# Side-chain swaps in a nanobody against a nucleotidyltransferase domain

The surface covered by this nanobody combined strands, loops and the flanks of helices. It presented aromatic rings and aliphatic side chains interspersed with acidic and basic groups. It belonged to a nucleotidyltransferase domain-containing protein from the Terrabacteria group.

Target sequence: MSSEKGKGEQVATKLPEGDLLQRILEKIVRGYAPERVILFGSYAYGEPRPESDIDLLIIKETERRPLERWVELKRLLRDRNRLIAVSPLVYTPEEVRERLAMGDMFLEEVLKSGEVLYERPSGSRQ

Starting nanobody (VHH): EVQLVESGGGLVQAGGSLRLSCVASGIGPYYPAWAWYRQPPGNERDWVATIFKSSFTMADSVKGRFTVSRDNAKNTLYLQMNSLEPEDTATYYCWDYDLDIWGQGTLVTVSS

This is the structural model for those sequences.
């Protein structure tokens, strides 16, 4: 195992459907530039079924409204040849903090038990 | 535009039961997760329960007393509330994880 990963070229590859998920992650990182991408749901915790979506929590600093974020992500991830759907949730860091302060244990579990696929290096923001 | 409309609230005595409904209408994306929150008078809004696909998570304060479910054919989320206590008095809201939208709320008042 000598595959020391470079940023933007190769992110985590230990996941089920590794080649597919890697391509999805690369599109998100390059095209959306999020702060963090977290895998949750059956692909992270369990046994995905053939119709199971890939569930992603995407944390992105943005002034865009939630519907605009969804539209942008769906366009970026459009792929007529992909059989497995991607289901992104997109929140700002502040929105995550607000929901956790309200006691949202679903979101808390995603953050604690989900698999962090990408986290922006702290020196790359400008 | 998606709208969420809660109903089923009312005045009930402690120990009683109510069933709340939240109907989603309009055209838009629906993530497989929905939530109930509640806001007691004069307090902040608190999470109550989330349903995600076929599973659910409940706040400790309502476990064993409340049940969350949904009917996808009707675009409806339900909250069955049993063994109600005065501390359950609140305006109950449903919330869409994907669109970050709230309903108008339905008031539940539990008297002693």
């Amino acid at each position: 195992m000598s595959s020391e990963k470079g940023k933007g070229e190769q992110v985590a590859t230990k996941l089920p459907e590794g080649d597919l998920l890697q391509r999805i992650l690369e599109k998100i990182v390059r095209g959306y530039a999020p702060e963090r991408v977290i895998l949750f749901g059956s692909y992270a915790y369990g046994e995905p079924r053939p119709e199971s979506d890939i569930d992603l929590l995407i944390i992105k600093e943005t002034e865009r409204r939630p519907l605009e974020r969804w539209v942008e992500l769906k366009r970026l991830l459009r792929d007529r040849n992909r059989l497995i759907a991607v289901s992104p949730l997109v929140y700002t860091p502040e929105e995550v903090r607000e929901r956790l302060a309200m006691g949202d244990m679903f979101l808390e579990e995603v953050l604690k038990s989900g698999e962090v696929l990408y986290e922006r290096p702290s020196g790359s923001r400008q | 535009e998606v709208q969420l409309v809660e109903s089923g609230g009312g005045l009930v005595q402690a120990g009683g039961s109510l069933r709340l409904s939240c109907v989603a209408s309009g055209i838009g994306p629906y993530y497989p997760a929905w939530a109930w929150y509640r806001q007691p008078p004069g307090n902040e809004r608190d999470w109550v329960a989330t349903i995600f696909k076929s599973s659910f998570t409940m706040a400790d304060s309502v476990k064993g007393r409340f049940t969350v479910s949904r009917d996808n054919a009707k675009n409806t989320l339900y909250l069955q509330m049993n063994s109600l206590e005065p501390e359950d008095t609140a305006t109950y809201y449903c919330w869409d994880y994907d669109l970050d939208i709230w309903g108008q709320g339905t008031l539940v008042t539990v008297s002693s």

All structures here were predicted, and every effect on binding was a computational judgment of the modelled interface, never a measurement. Residues are numbered sequentially along each chain, without an antibody numbering scheme. Each design was made from, and compared with, the best one so far, called the parent.

## Y97→L

With Y97→L in CDR3, the nanobody was predicted to bind far worse than its parent. The tyrosine had rested against target D104 and F106 and hydrogen-bonded to D104, while its backbone bonded to target Y91. The leucine variant could not be placed on the target with confidence. Leucine is hydrophobic but has neither a flat ring nor a hydroxyl, so it was probably a poor partner for a site that combined an aromatic residue with a carboxylate.

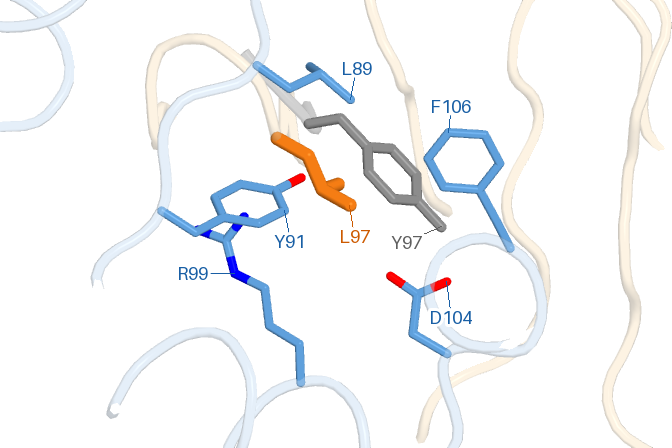
Y97→L beside target L89, Y91, R99, D104 and F106, with the old side chain in gray, the new one in orange and target residues in blue. Only one of the repeated predictions is pictured each time, with dashes for its possible hydrogen bonds; some don't hold up in repeat predictions, and the text doesn't count them.

## Y97→V

Y97→V was flagged as probably far looser than the parent. Again, no reliable binding arrangement emerged. Valine is shorter still and cannot offer target D104 a side-chain hydrogen bond, so it likely shared leucine's shortcomings.

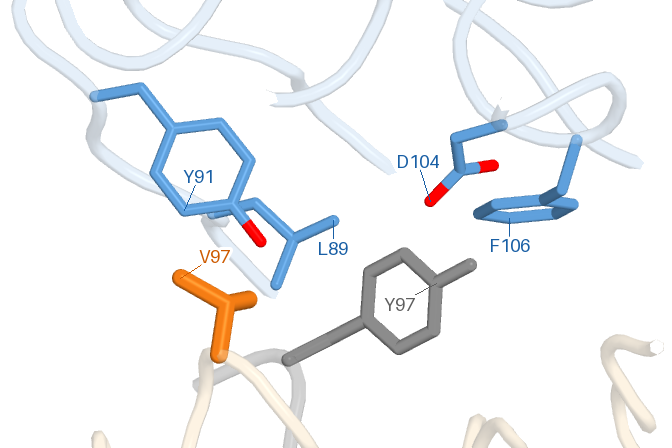
Y97→V laid onto the parent's pose, near target L89, Y91, D104 and F106.

## F52→L

The predicted outcome of F52→L, in CDR2, was a large loss of binding. The phenylalanine had lain against target F40, D55 and F106. Leucine still touched both aromatic residues but no longer reached D55, which suggested that the breadth of the ring mattered. Binder Y97 picked up target L89, while in CDR1, P29 left target L67 and W70 and Y31 lost its hydrogen bond to the backbone of target S87.

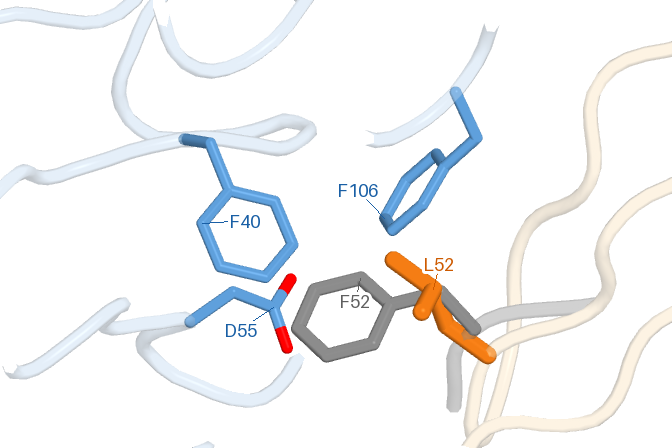
F52→L near target F40, D55 and F106, with the old binder laid onto the new pose.

## F52→V/A59→M

The F52→V/A59→M variant showed much poorer predicted binding. Of the ring's former partners, valine retained only target F106. Also in CDR2, A59 had grazed target M105, and methionine found no lasting contact. The nanobody shifted, bringing its K53 against target D53 and losing the same CDR1 contacts as before. The smaller residue at 52 was a plausible cause, although the paired swaps could not be separated.

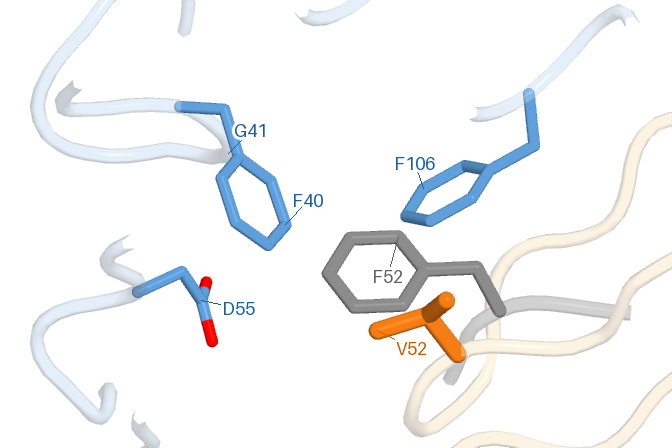
F52→V beside target F40, G41, D55 and F106.

## T57→V

With T57→V in CDR2, binding was expected to stay about the same, and the parent was kept. Threonine had only brushed target M105, and the similarly sized valine made no consistent contact. Binder Y37, W95 and L99 gained packing against target D104, Y91 and W70, respectively. The P29 contacts and the Y31 hydrogen bond vanished here too, so their disappearance alone was a weak explanation for losses in other designs.

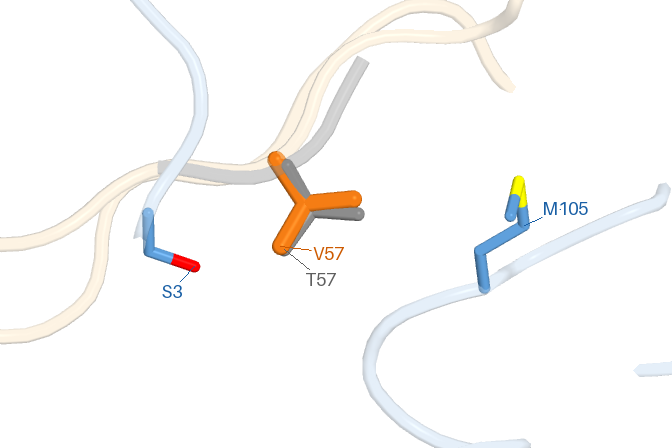
T57→V with target S3 and M105.

## T50→G/A59→S

The CDR2 pair T50→G/A59→S came out as probably looser than the parent. T50 had leaned on target F106, a contact that glycine gave up, while serine at 59 skimmed target M105 much as alanine had. Framework W47 gained a hydrogen bond to target D104, and the same CDR1 contacts dropped away. Removing the threonine may have left a gap beside F106 or made the backbone more flexible, but neither swap was tested alone.

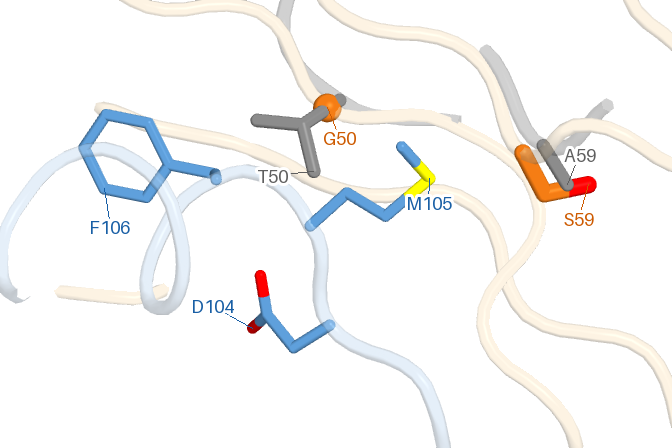
T50→G/A59→S near target D104, M105 and F106.

## M58→F

For M58→F in CDR2, the computed result was a loss of binding. Methionine had been at the very edge of target M105, and phenylalanine made no stable contact. Binder W95 gained target Y91, while P29 lost target L67 and Y31 lost its hold on target S87. These scattered changes did not clearly explain the result.

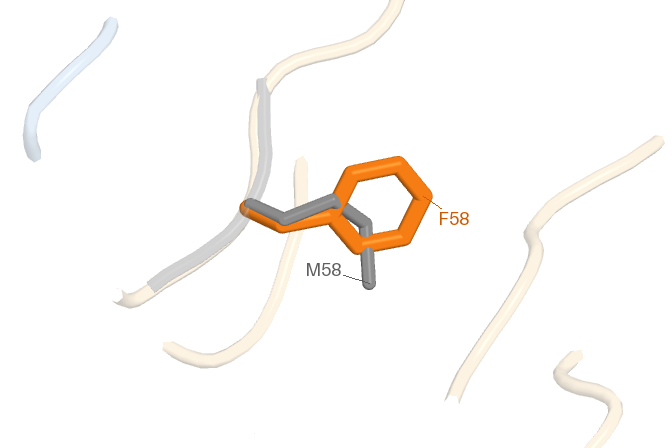
M58→F, with no target residue close enough to be drawn.

## T50→N/F52→I

The T50→N/F52→I variant showed far weaker predicted binding. Both original residues had touched target F106, with F52 also covering F40 and D55, and the variant had no dependable pose. A more polar amide and a branched aliphatic chain probably suited this aromatic patch poorly, though their separate effects were unknown.

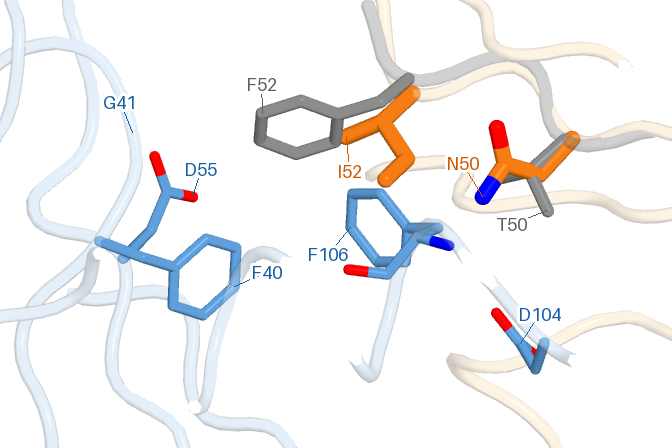
T50→N/F52→I laid onto the parent's pose, near target F40, G41, D55, D104 and F106.

## W95→Q

When W95→Q was made in CDR3, the nanobody was predicted to bind much worse. The tryptophan had lain against target R99, and without it the complex could not be modelled confidently. An indole offers a broad, electron-rich face to arginine, which a flexible glutamine was unlikely to replace.

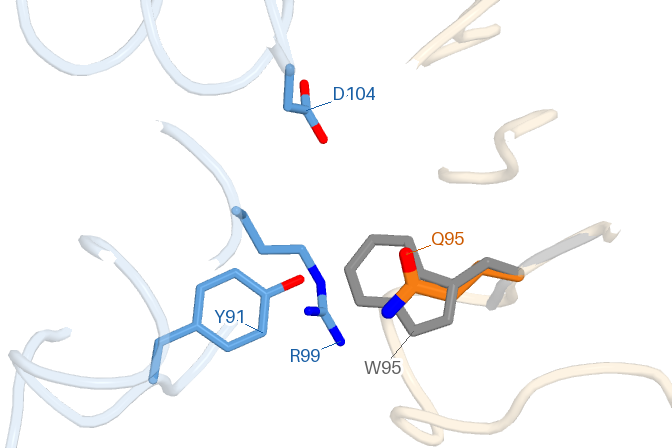
W95→Q laid onto the parent's pose, beside target Y91, R99 and D104.

## T50→M

T50→M was judged likely to be far looser than the parent. Threonine's contact with target F106 gave way to an uncertain pose, even though methionine often packs well against aromatic rings. Together with the glycine and asparagine designs, this suggested a snug space suited to a compact, branched residue.

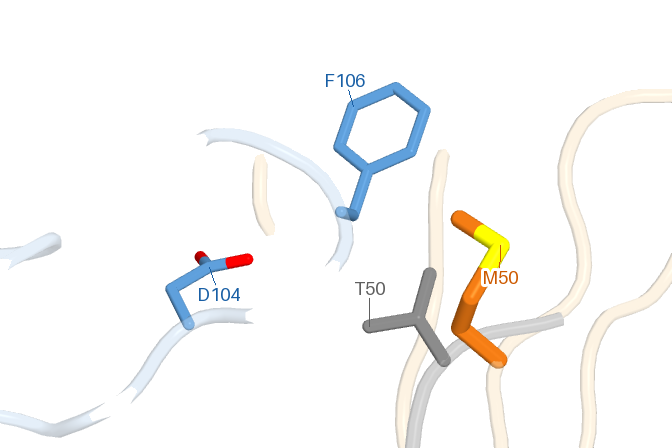
T50→M beside target D104 and F106.

## F52→L/K53→P

The modelled effect of F52→L/K53→P was a large loss of binding. In the parent, these CDR2 neighbours had both engaged target D55, the ring by packing and the lysine through a salt bridge. The variant had no trustworthy pose. Proline removed the charge and would have restricted the loop, but F52→L had already been very costly alone, so proline's share was unclear.

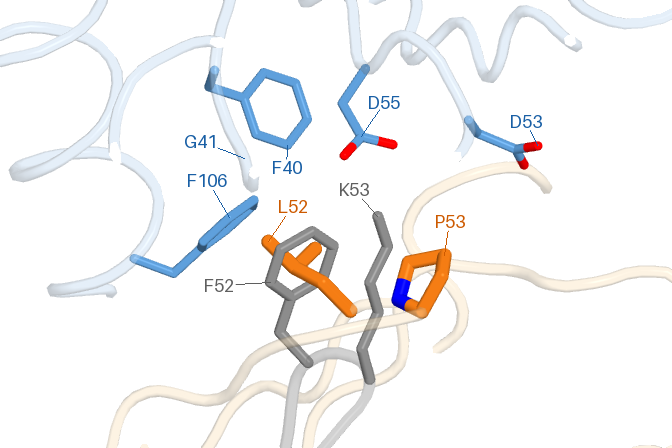
F52→L/K53→P near target F40, G41, D53, D55 and F106.

## A33→L

The A33→L variant showed better predicted binding and became the new parent. In CDR1, alanine had touched only target F106. Leucine kept that contact and extended to target L89, apparently filling spare room between hydrophobic side chains. Binder P29 lost target L67 and W70, yet the design still improved.

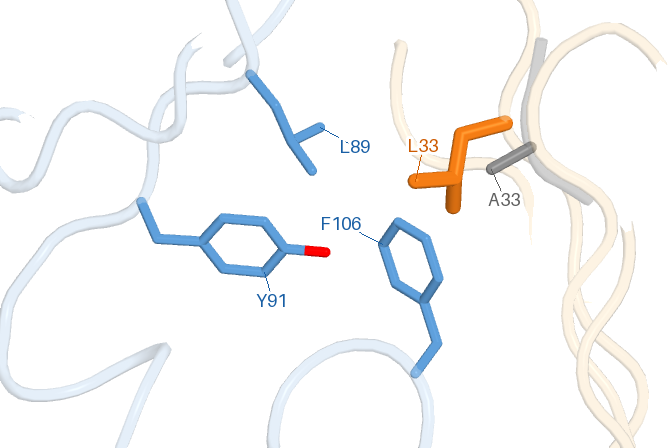
A33→L beside target L89, Y91 and F106.

## K53→M

With K53→M, the new parent was expected to bind far worse. Its lysine had formed salt bridges with target D53 and D55, whereas the methionine variant could not be positioned reliably. Methionine keeps much of lysine's length but has no charge, so this single swap pointed to the positive charge as the useful feature beside the aspartates.

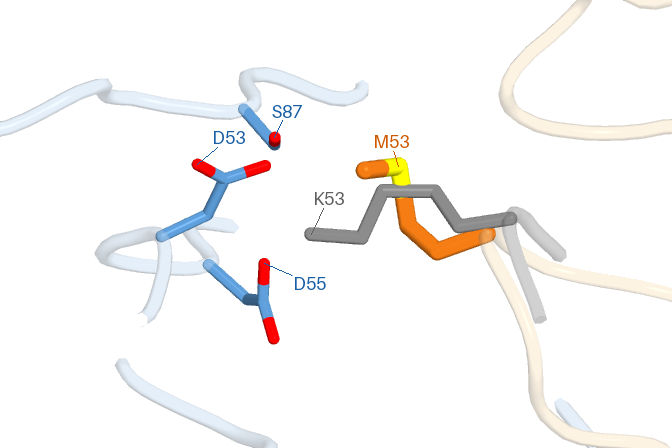
K53→M near target D53, D55 and S87.

## Y31→D/L33→P

The CDR1 pair Y31→D/L33→P was rated as probably looser than the parent. Y31 had rested on target P88 and L89, and aspartate made no persistent contact. Proline at 33 still touched target L89 and F106, as leucine had. Trading a ring for a charge beside nonpolar residues was a likely cost, although proline could also have strained the loop.

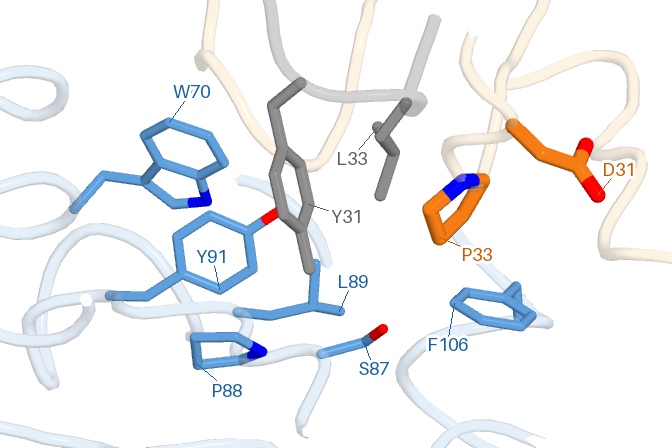
Y31→D/L33→P near target W70, S87, P88, L89, Y91 and F106.

## P29→F/D100→M

The predicted outcome of P29→F/D100→M was an improvement in binding, and this design became the parent, with L33 retained. Position 29 in CDR1 had no steady target contact before or after. In CDR3, D100 had formed a salt bridge with target R99 but also sat near the like charge of target E95. Methionine instead nestled against target P66, Y91 and E95, and framework W102 gained contact with target R99. Relieving repulsion while adding packing may have outweighed the lost salt bridge, but a contribution from F29 could not be excluded.

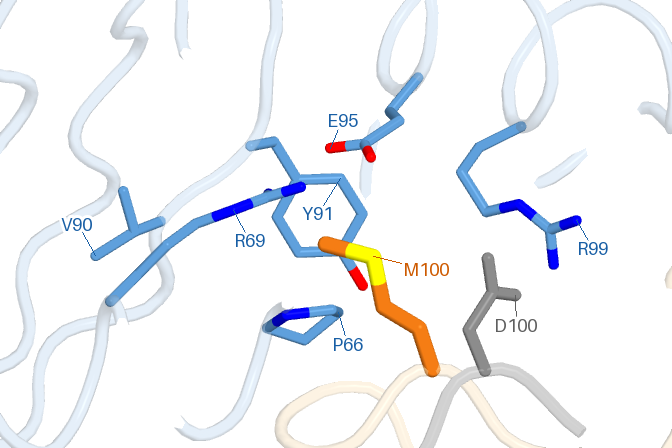
D100→M among target P66, R69, V90, Y91, E95 and R99.

## Y97→F

The Y97→F variant showed much poorer predicted binding. Only a hydroxyl was removed, yet the ring lost its contacts with target Y91, D104 and F106 and lay against target R99 instead. Binder Y37 lost its hydrogen bond to target D104, W47 its backbone bond to target M102, and F52 its contact with target G41. Binder Y31 moved against target P66, L67 and W70. Leucine, valine and phenylalanine all lacked the hydroxyl, which suggested that tyrosine's bond to D104 helped hold the wider interface in place.

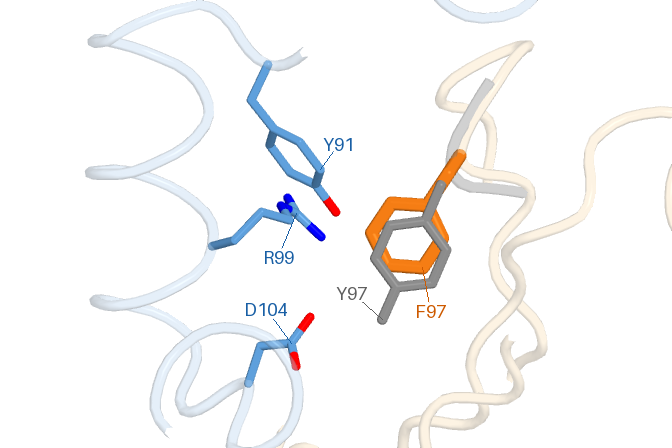
Y97→F near target Y91, R99 and D104, with the old binder laid onto the new pose.

## D98→P/L99→H

With D98→P/L99→H in CDR3, binding was predicted to weaken, and the parent was kept. Both original residues had touched the target only lightly, around P66. Proline now packed against target L67 and W70, and histidine against L67. Binder K53 gained a salt bridge to target D53, and T57 settled on target M105. However, binder Y97 lost its backbone bond to target Y91, Y37 its bond to target D104, and F52 its contact with target G41. The added contacts seemed to come at the expense of more central ones, with neither swap isolated as the cause.

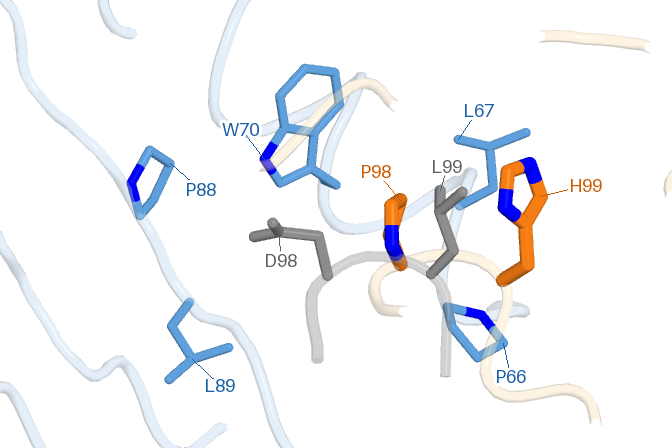
D98→P/L99→H beside target P66, L67, W70, P88 and L89.

## The resulting nanobody

The best design overall carried P29→F/A33→L/D100→M. It was predicted to bind far better than the starting nanobody, with a confidently modelled interface.

Final sequence: EVQLVESGGGLVQAGGSLRLSCVASGIGFYYPLWAWYRQPPGNERDWVATIFKSSFTMADSVKGRFTVSRDNAKNTLYLQMNSLEPEDTATYYCWDYDLMIWGQGTLVTVSS

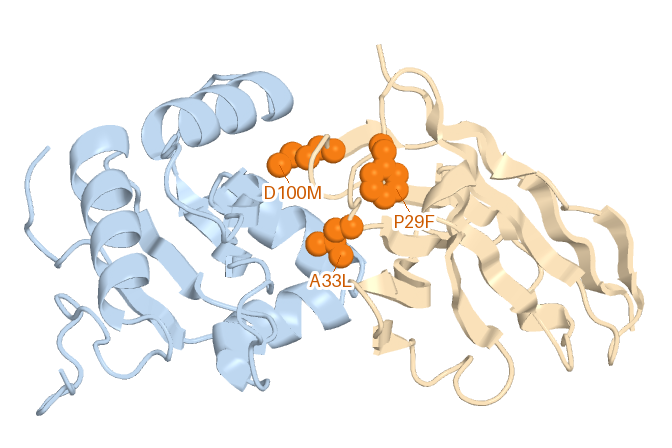
The whole final complex, with the target in pale blue, the binder in pale orange and the side chains that differ from the start as orange spheres.

## What the predictions favored against this target

The predictions favored close packing around target F106, supported by specific polar contacts. On the binder, this meant leucine at 33 reaching toward target L89, compact threonine at 50, and phenylalanine at 52 spanning target F40 and F106. Position 97 called for tyrosine, with its hydroxyl available to target D104. Lysine at 53 suited target D53 and D55, and tryptophan at 95 suited target R99. Methionine at 100 fitted beside target P66, Y91 and E95, although it was only tested together with F29.

The framework also contributed. Binder Y37 hydrogen-bonded to target R99 and D104, W47 lay along target M102 through M105, and W102 touched target R99 and M102. These positions were never swapped, so the case for keeping them rested on modelled contacts alone.

The predictions argued against shrinking the rings at 52, 95 or 97, removing the hydroxyl at 97 or the charge at 53, and lengthening the side chain at 50. Swaps at the fringe, at 57 through 59, appeared in no improved design, and new contacts around target L67 and W70 did not make up for disturbing the hydrogen bonds to target Y91 and D104.